Ferrous iron transport protein A from Pseudomonadota is a small protein involved in bacterial iron uptake. The target sequence was: MTSTRPSTTHRTTLADLPKGARATILGMPESASQMITQHMHRLAELGFLPGEVVRVVALGIPTGDPIAVRLGRATFALRRFEAALIEVEMPPRHGRTS

The site lay mainly on the target's strands and their adjoining loops, with a helix at one edge. The starting design was a helical minibinder of 80 residues: DELRREIEQAVSSHEDDDAESAYDVMFVLNVIAKENADRLTREQRRLLRRYAERAYRKGRNYGGNIRRYYRDVLRILRRQ

A model of the two together, with the target as the first chain:
């Protein structure tokens, strides 16, 4: 096995982010389930769209459900299964001074 | 005002006429109050209190953490 260095970003879902994490939304999957598609449509209407930045603010006790997320100037409670639909990319943590 | 809109959106985004929705509203209001505790205006405090009381009345029989979240909001609103 050769050394594999990950890129400067990390892809996961919103449901897997720890409290305090920030990430950029990549999108949501296609689904044959009408129920899942309805959930994704609602999330898109709320503003969970590619390119948007989201931050996990709080996790519900004890299960980690619901998840409080901040999107722009809005805060939402998402169920864990809803958050799992939202693919995100975490930027590397670099100090940048421009 | 920006925070007023955030509070109103949180309520409307989870507004259903059942106890589970009221629980989610209370959870979000708890988060908003904690995130802004040091900078709440008097008007924002009154708004948060009103919605938290409404959510508690609707959801108190759901059980779980709603009472704790409500108590946390009230404690934050009393500071200063």
């Amino acid at each position: 096995m050769t050394s594999t260095r990950p890129s400067t970003t990390h892809r996961t879902t919103l449901a897997d982010l720890p409290k305090g994490a920030r990430a950029t939304i990549l999108g949501m999957p296609e689904s044959a389930s009408q129920m899942i598609t309805q959930h994704m449509h609602r999330l898109a209407e709320l503003g969970f769209l590619p390119g948007e930045v989201v931050r996990v603010v709080a996790l519900g006790i004890p299960t980690g459900d619901p998840i409080a997320v901040r999107l722009g100037r809005a805060t939402f409670a998402l169920r864990r299964f809803e958050a799992a639909l939202i693919e995100v990319e975490m930027p590397p943590r670099h100090g940048r001074t421009s | 005002d920006e925070l007023r809109r955030e509070i109103e959106q949180a309520v409307s985004s989870h507004e259903d006429d059942d106890a589970e929705s009221a629980y989610d509203v209370m959870f979000v209001l708890n988060v908003i109050a904690k995130e802004n505790a040091d900078r709440l205006t008097r008007e924002q405090r009154r708004l948060l209190r009103r919605y938290a009381e409404r959510a508690y009345r609707k959801g108190r029989n759901y059980g779980g953490n709603i009472r704790r979240y409500y108590r946390d909001v009230l404690r934050i609103l009393r500071r200063q």

All structures and binding effects described here were computed, and only experiments could confirm them.

In the starting model, F27 on the binder's second helix rested against target A58, L59, G60, P66 and A68, while binder V28 covered target T75, F76 and A77. Around them, binder E2 and E6 formed salt bridges with target R73 and R70, respectively, and binder E20 and D24 paired with target R79. Each step was made on the best design so far, termed the template, and compared with it. Substitutions always refer to the binder.

The first step, Q9L+E15P, was computed to be favorable and became the template. In the first helix, Q9 had only grazed target A74, whereas leucine packed against it, a reasonable match of nonpolar groups. Loop position 15 had no stable target contact as either residue, and binder E2 lost its packing against target R73. The gain could not be assigned to either substitution alone.

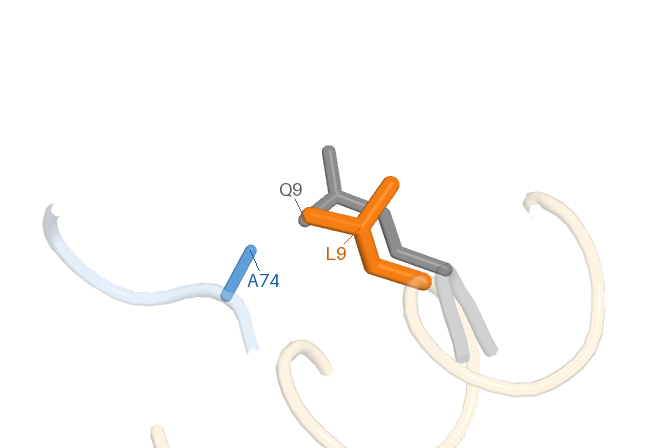
Q9L beside target A74, with the old side chain in gray, the new one in orange and the target in blue. Dashes in these pictures mark polar contacts in a single prediction; the text follows the consensus of the predictions, so the two can differ.

I32N was expected to hurt considerably and was discarded. The isoleucine, in the second helix, had no steady target contact, and asparagine only brushed target T75. However, T75 lost its hydrogen bond from binder E6 and its packing with binder V28, suggesting that a polar residue here unsettled neighboring interactions despite a new salt bridge between E6 and target R73.

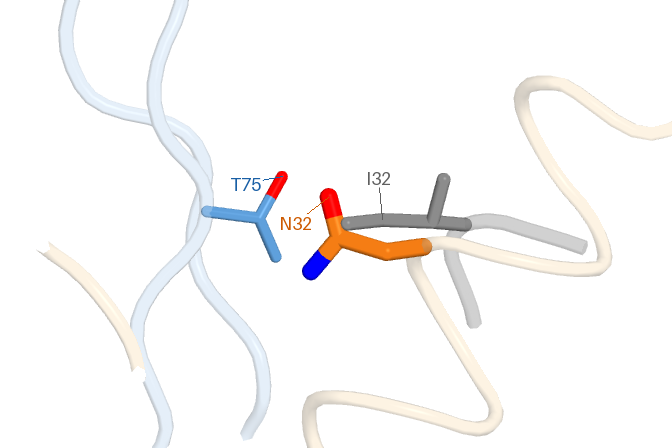
I32N with target T75.

The pair E6I+R68W was computed to be unfavorable. Isoleucine could reproduce neither the salt bridge from E6 to target R70 nor its hydrogen bond to target T75, and it scarcely reached target R73. In the fourth helix, tryptophan gave up the faint contact of R68 with target I61. The lost polar bonds were the likelier cause, although the effects were not separated.

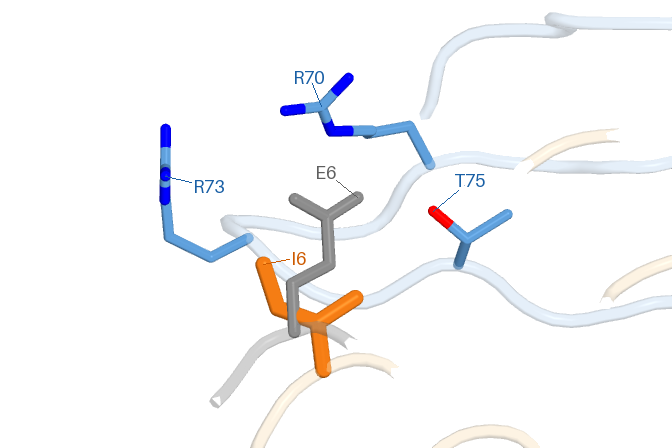
E6I among target R70, R73 and T75.

V28T+V31W, both in the second helix, was expected to hurt. Threonine kept contact with target T75 and hydrogen-bonded to the backbone of A77, but lost valine's packing on F76 and A77. Tryptophan remained on target V57 while exchanging A68 for R70 and T75, the partners of binder E6, whose hydrogen bond to T75 disappeared. Added polarity, added bulk or both may have disturbed the fit.

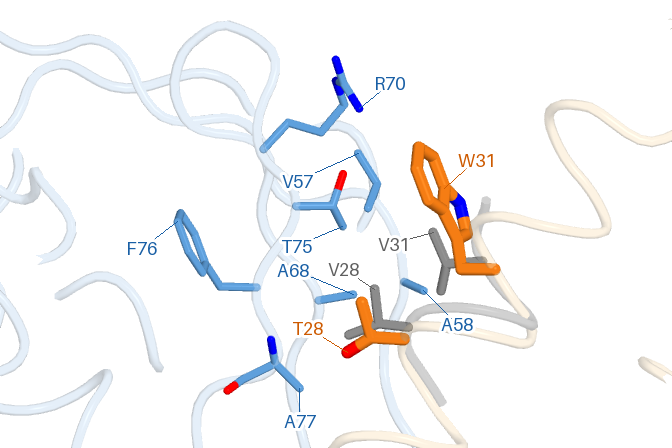
V28T+V31W against target V57, A58, A68, R70, T75, F76 and A77.

An unfavorable effect was computed for E35W. Farther along the second helix, the glutamate had lightly touched target V57 and R70, while tryptophan found no lasting partner. Removing a negative charge near an arginine may have mattered, but such faint contacts explained little.

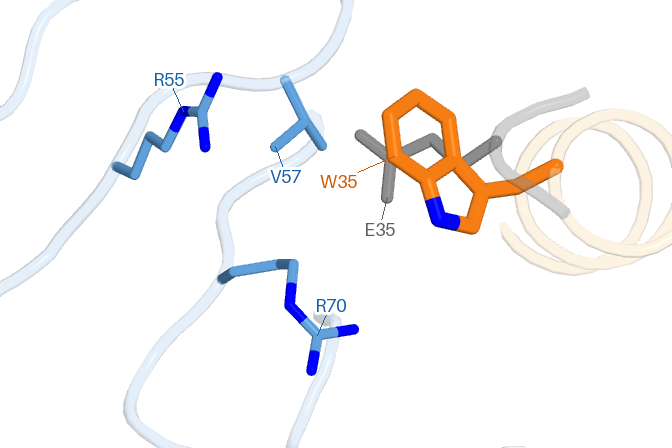
E35W near target R55, V57 and R70.

E6Y was computed to be strongly unfavorable, and the variant could not be placed on the target with confidence. Its contacts were therefore unknown, although tyrosine lacks the charge with which E6 had engaged target R70.

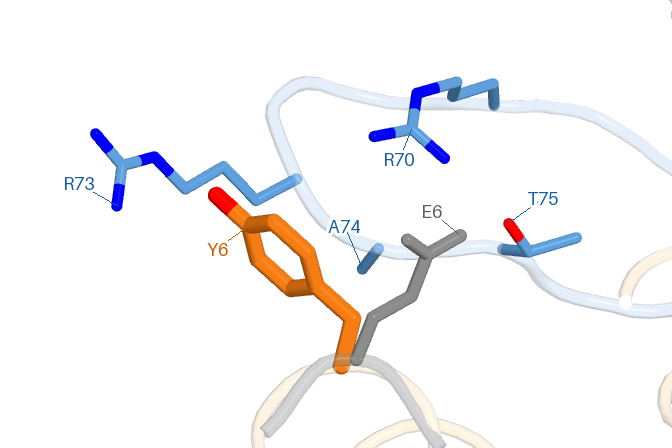
E6Y laid onto the template's pose, with target R70, R73, A74 and T75.

The next step, F27L+Y62F, was expected to hurt greatly, and it too yielded no reliable binding arrangement. In the template, F27 had spread across target A58 to G60 and P66 to A68, whereas Y62 in the third helix had only skimmed target R79. This pointed to the loss of the ring at position 27, without excluding a contribution from Y62F.

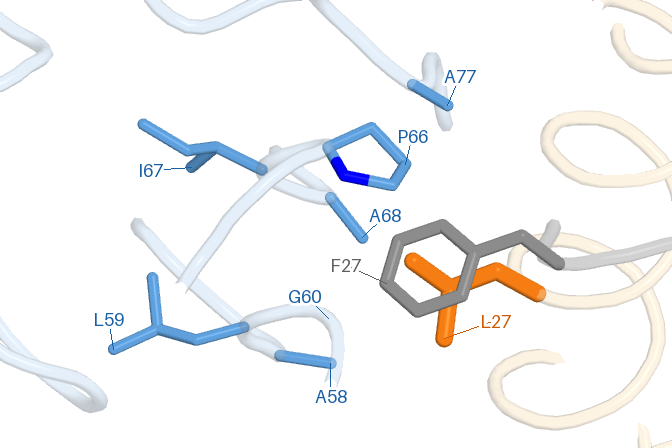
F27L with target A58 to G60, P66 to A68, and A77.

S13A+M26V was computed to be strongly favorable, and both substitutions entered the template. At the end of the first helix, S13 had packed against target F76. Alanine kept that contact, added target L46 and formed a hydrogen bond through its backbone to target R42. Removing the hydroxyl plausibly let the helix settle against this nonpolar patch. Binder E2, D24 and I32 also gained packing on target R73, P66 and T75, respectively. Position 26 had no steady target contact before or after, but an effect through the binder's own fold remained possible.

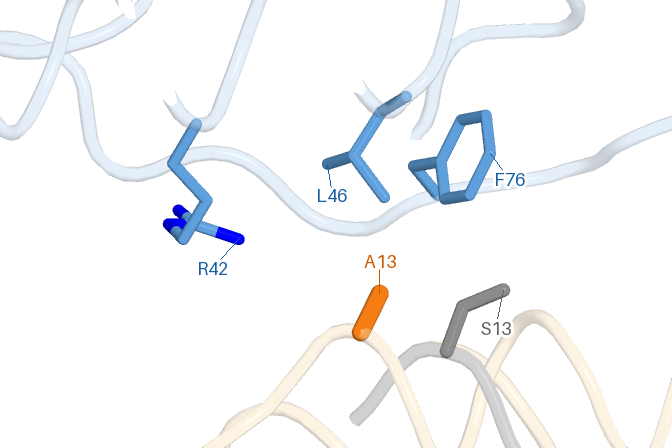
S13A beside target R42, L46 and F76.

On this template, E20K+Y69F was expected to hurt substantially. In the second helix, lysine replaced the salt bridge from E20 to target R79 with a close approach of like charges. In the fourth, phenylalanine lacked the hydroxyl through which Y69 had bonded to the backbone of target I61. Either loss could have contributed, as neither was offset by a new polar bond.

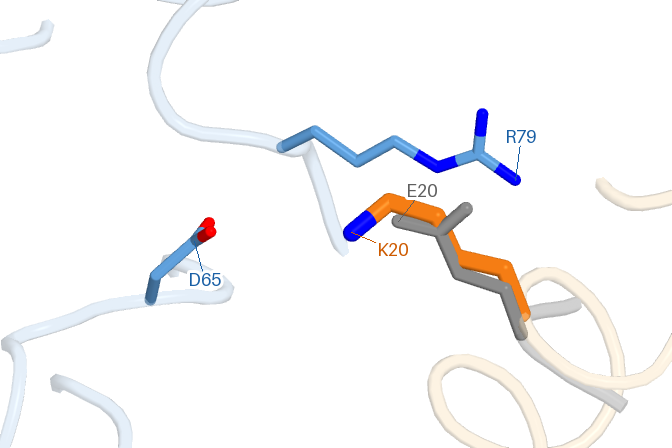
E20K with target D65 and R79.

E20Q+I32S was computed to be highly unfavorable. Neutral glutamine lost the salt bridge to target R79, and the small, polar serine barely reached target T75, where isoleucine had packed. Binder E6 also lost its hydrogen bond to T75, as it had with I32N, suggesting that a nonpolar residue at position 32 supported this region. A new salt bridge from binder E35 to target R55 did not compensate.

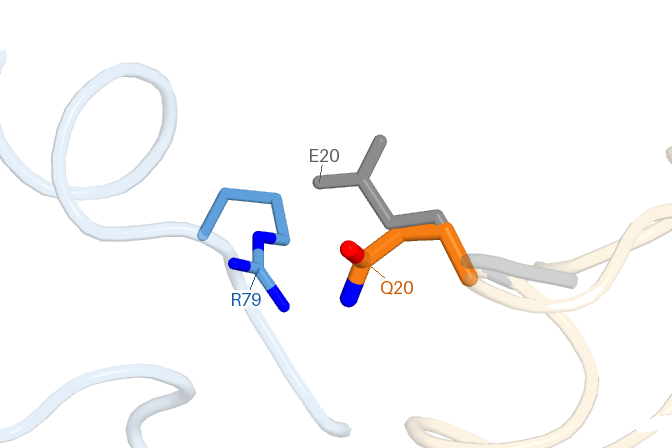
E20Q next to target R79.

Made alone, F27L was expected to hurt severely. Leucine retained target P66 and A68 but no longer covered A58, L59 and G60, and binder A13 lost its packing on target L46. Hydrophobic character thus seemed insufficient here: a surface rich in small residues probably needed the broad, flat ring to span it.

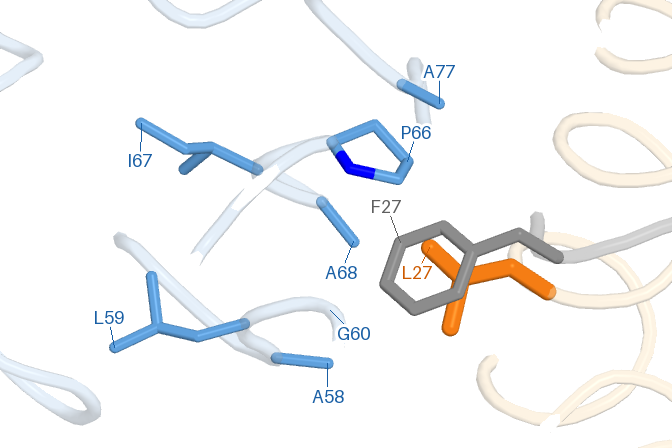
F27L over target A58 to G60, P66 to A68, and A77.

For V28A+N30M, the computed effect was unfavorable. Valine had lain against target T75, F76 and A77, whereas the shorter alanine made only glancing contact with T75 and A77. Binder H14 also stopped packing on A77. Because position 30 had no regular target partner in either form, underfilling at position 28 was the simpler explanation, though it was not isolated.

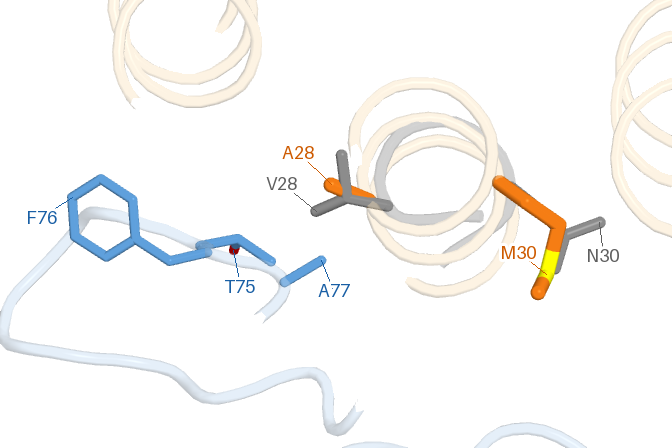
V28A+N30M with target T75, F76 and A77.

Y69H was expected to hurt. The tyrosine's hydrogen bond to the backbone of target I61 was lost, and histidine made no stable contact in its place. Although histidine can form hydrogen bonds, it was probably too short to reach this target loop.

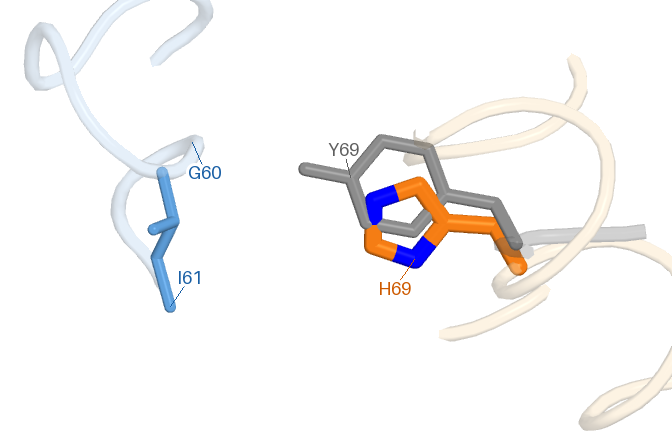
Y69H near target G60 and I61.

R79Q, near the binder's C terminus, was computed to be essentially neutral and was not retained. Neither arginine nor glutamine engaged the target steadily from this loop position, consistent with the lack of effect.

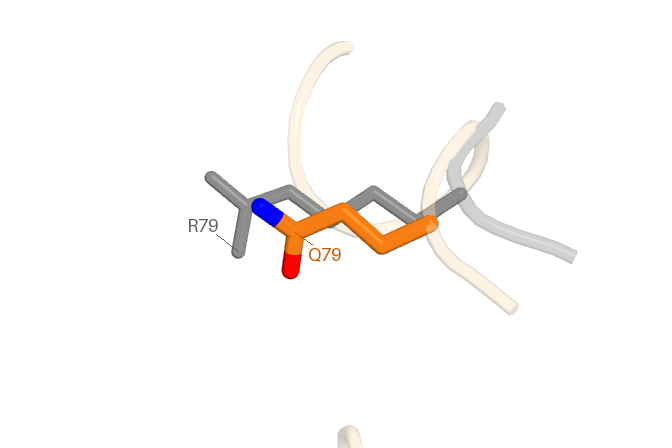
Binder R79Q, with no target residue close enough to be drawn.

A13G+Y69F was computed to be markedly unfavorable. Glycine kept only marginal contact with target R42, L46 and F76, losing both alanine's packing and the backbone hydrogen bond. Its flexibility may also have loosened the end of the helix. Phenylalanine again removed the hydrogen bond to target I61, so the cost could not be apportioned.

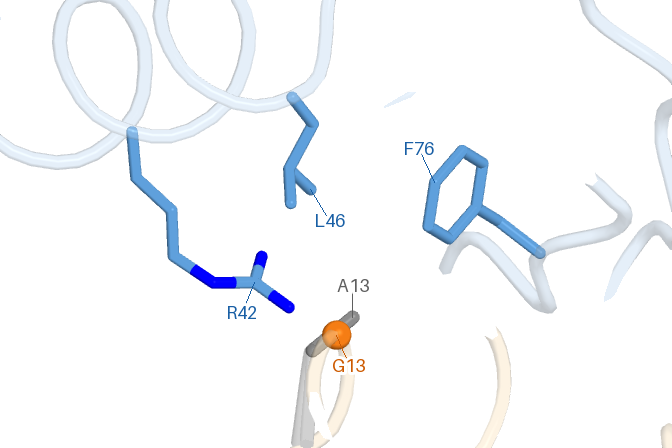
A13G beside target R42, L46 and F76.

The combination E6Y+E35M was expected to hurt greatly. Tyrosine lay against target R73 and A74 instead of bonding to R70 and T75. Methionine packed on target R70 where E35 had contacted V57, and binder V31 lost V57 as well. The new packing apparently could not make up for removing acidic residues from this arginine-rich edge of the target.

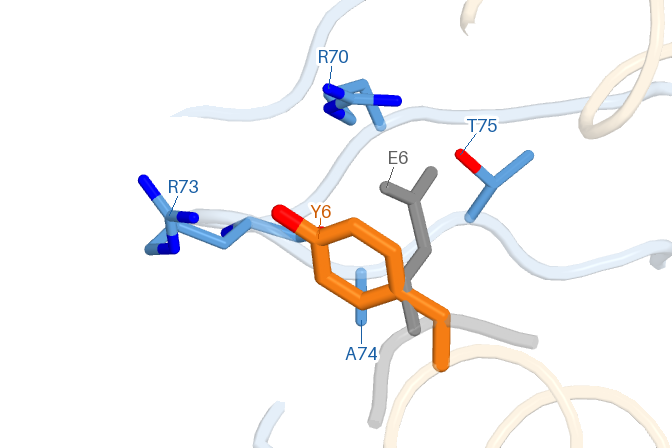
E6Y among target R70, R73, A74 and T75.

The single substitution E6M was computed to be unfavorable. Methionine is long and flexible but uncharged, and it merely brushed target R73 and T75, forfeiting the salt bridge to R70 and the hydrogen bond to T75. Together with the isoleucine and tyrosine variants, this suggested that the carboxylate was what mattered at position 6.

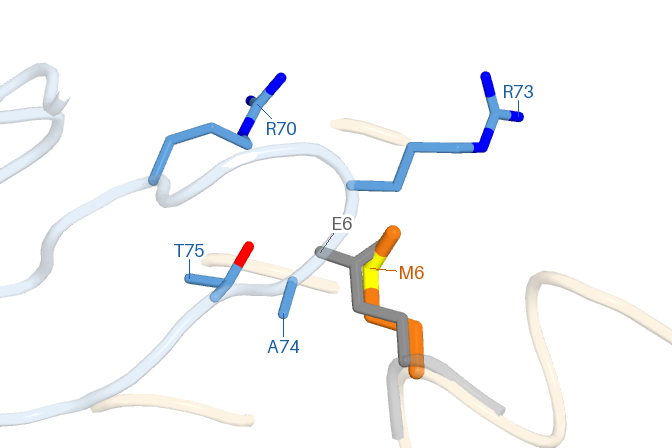
E6M with target R70, R73, A74 and T75.

E20R was expected to help and was carried into the template. Arginine gave up the glutamate's salt bridge to target R79 and, while still packing on that residue, brought a like charge close to it. It also formed a new salt bridge with target D65, which neither lysine nor glutamine had done. Its longer reach may have made this trade worthwhile, and flat guanidinium groups can lie together despite their charge. Elsewhere, binder F27 gained target A77, while binder D24 lost its packing on target P66. Comparison with E20K and E20Q remained tentative, because each had come with a second substitution.

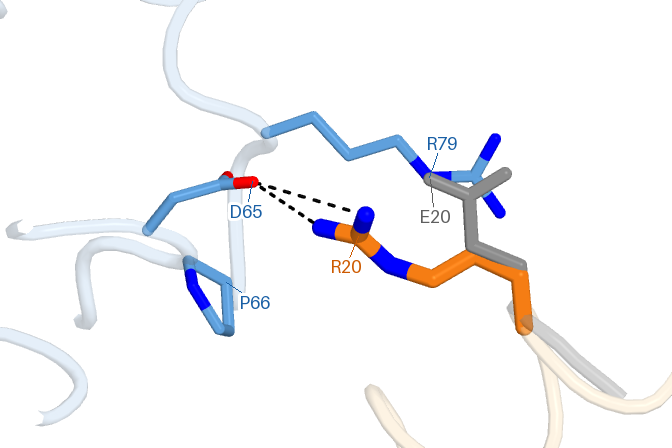
E20R with target D65, P66 and R79.

R68Y was expected to make no appreciable difference, and the template was kept. At this stage, neither side chain at this fourth-helix position held a steady contact with the target.

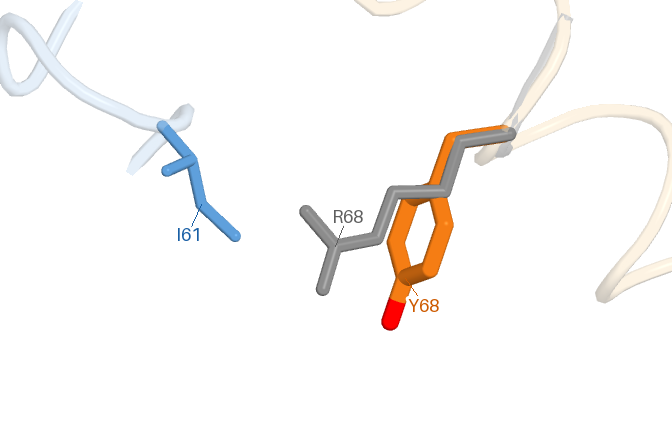
R68Y near target I61.

The best design overall therefore carried Q9L+S13A+E15P+E20R+M26V. It was computed to be far more favorable than the starting design, and its interface was predicted with confidence. Its sequence was: DELRREIELAVSAHPDDDARSAYDVVFVLNVIAKENADRLTREQRRLLRRYAERAYRKGRNYGGNIRRYYRDVLRILRRQ

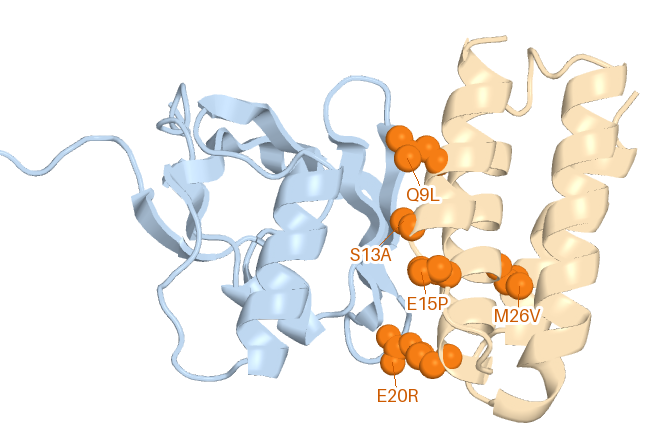
The final complex, with the target in pale blue, the binder in pale orange and the side chains that differ from the start as orange spheres.

Taken together, the predictions favored a binder whose second helix laid well-fitted nonpolar side chains across the target's strands. Binder position 27 called for a broad aromatic ring over target A58 to G60 and P66 to A68, supported by valines at binder positions 28 and 31 and isoleucine at 32. On the first helix, the favored design placed alanine at 13 against target L46 and F76 and leucine at 9 against F76, although the evidence for positions 9, 13, 28 and 31 came only from paired substitutions.

Around this core, the predictions favored polar groups able to reach specific partners: binder E6 for target R70 and T75, binder Y69 for the backbone of target I61, and binder R20 for target D65, with binder D24 still paired to target R79. They argued against uncharged residues at binder position 6, smaller side chains at 27 or 69, polar ones at 32 and tryptophan at 35. Less directly, they also disfavored glycine at 13, lysine or glutamine at 20, alanine or threonine at 28, and tryptophan at 31.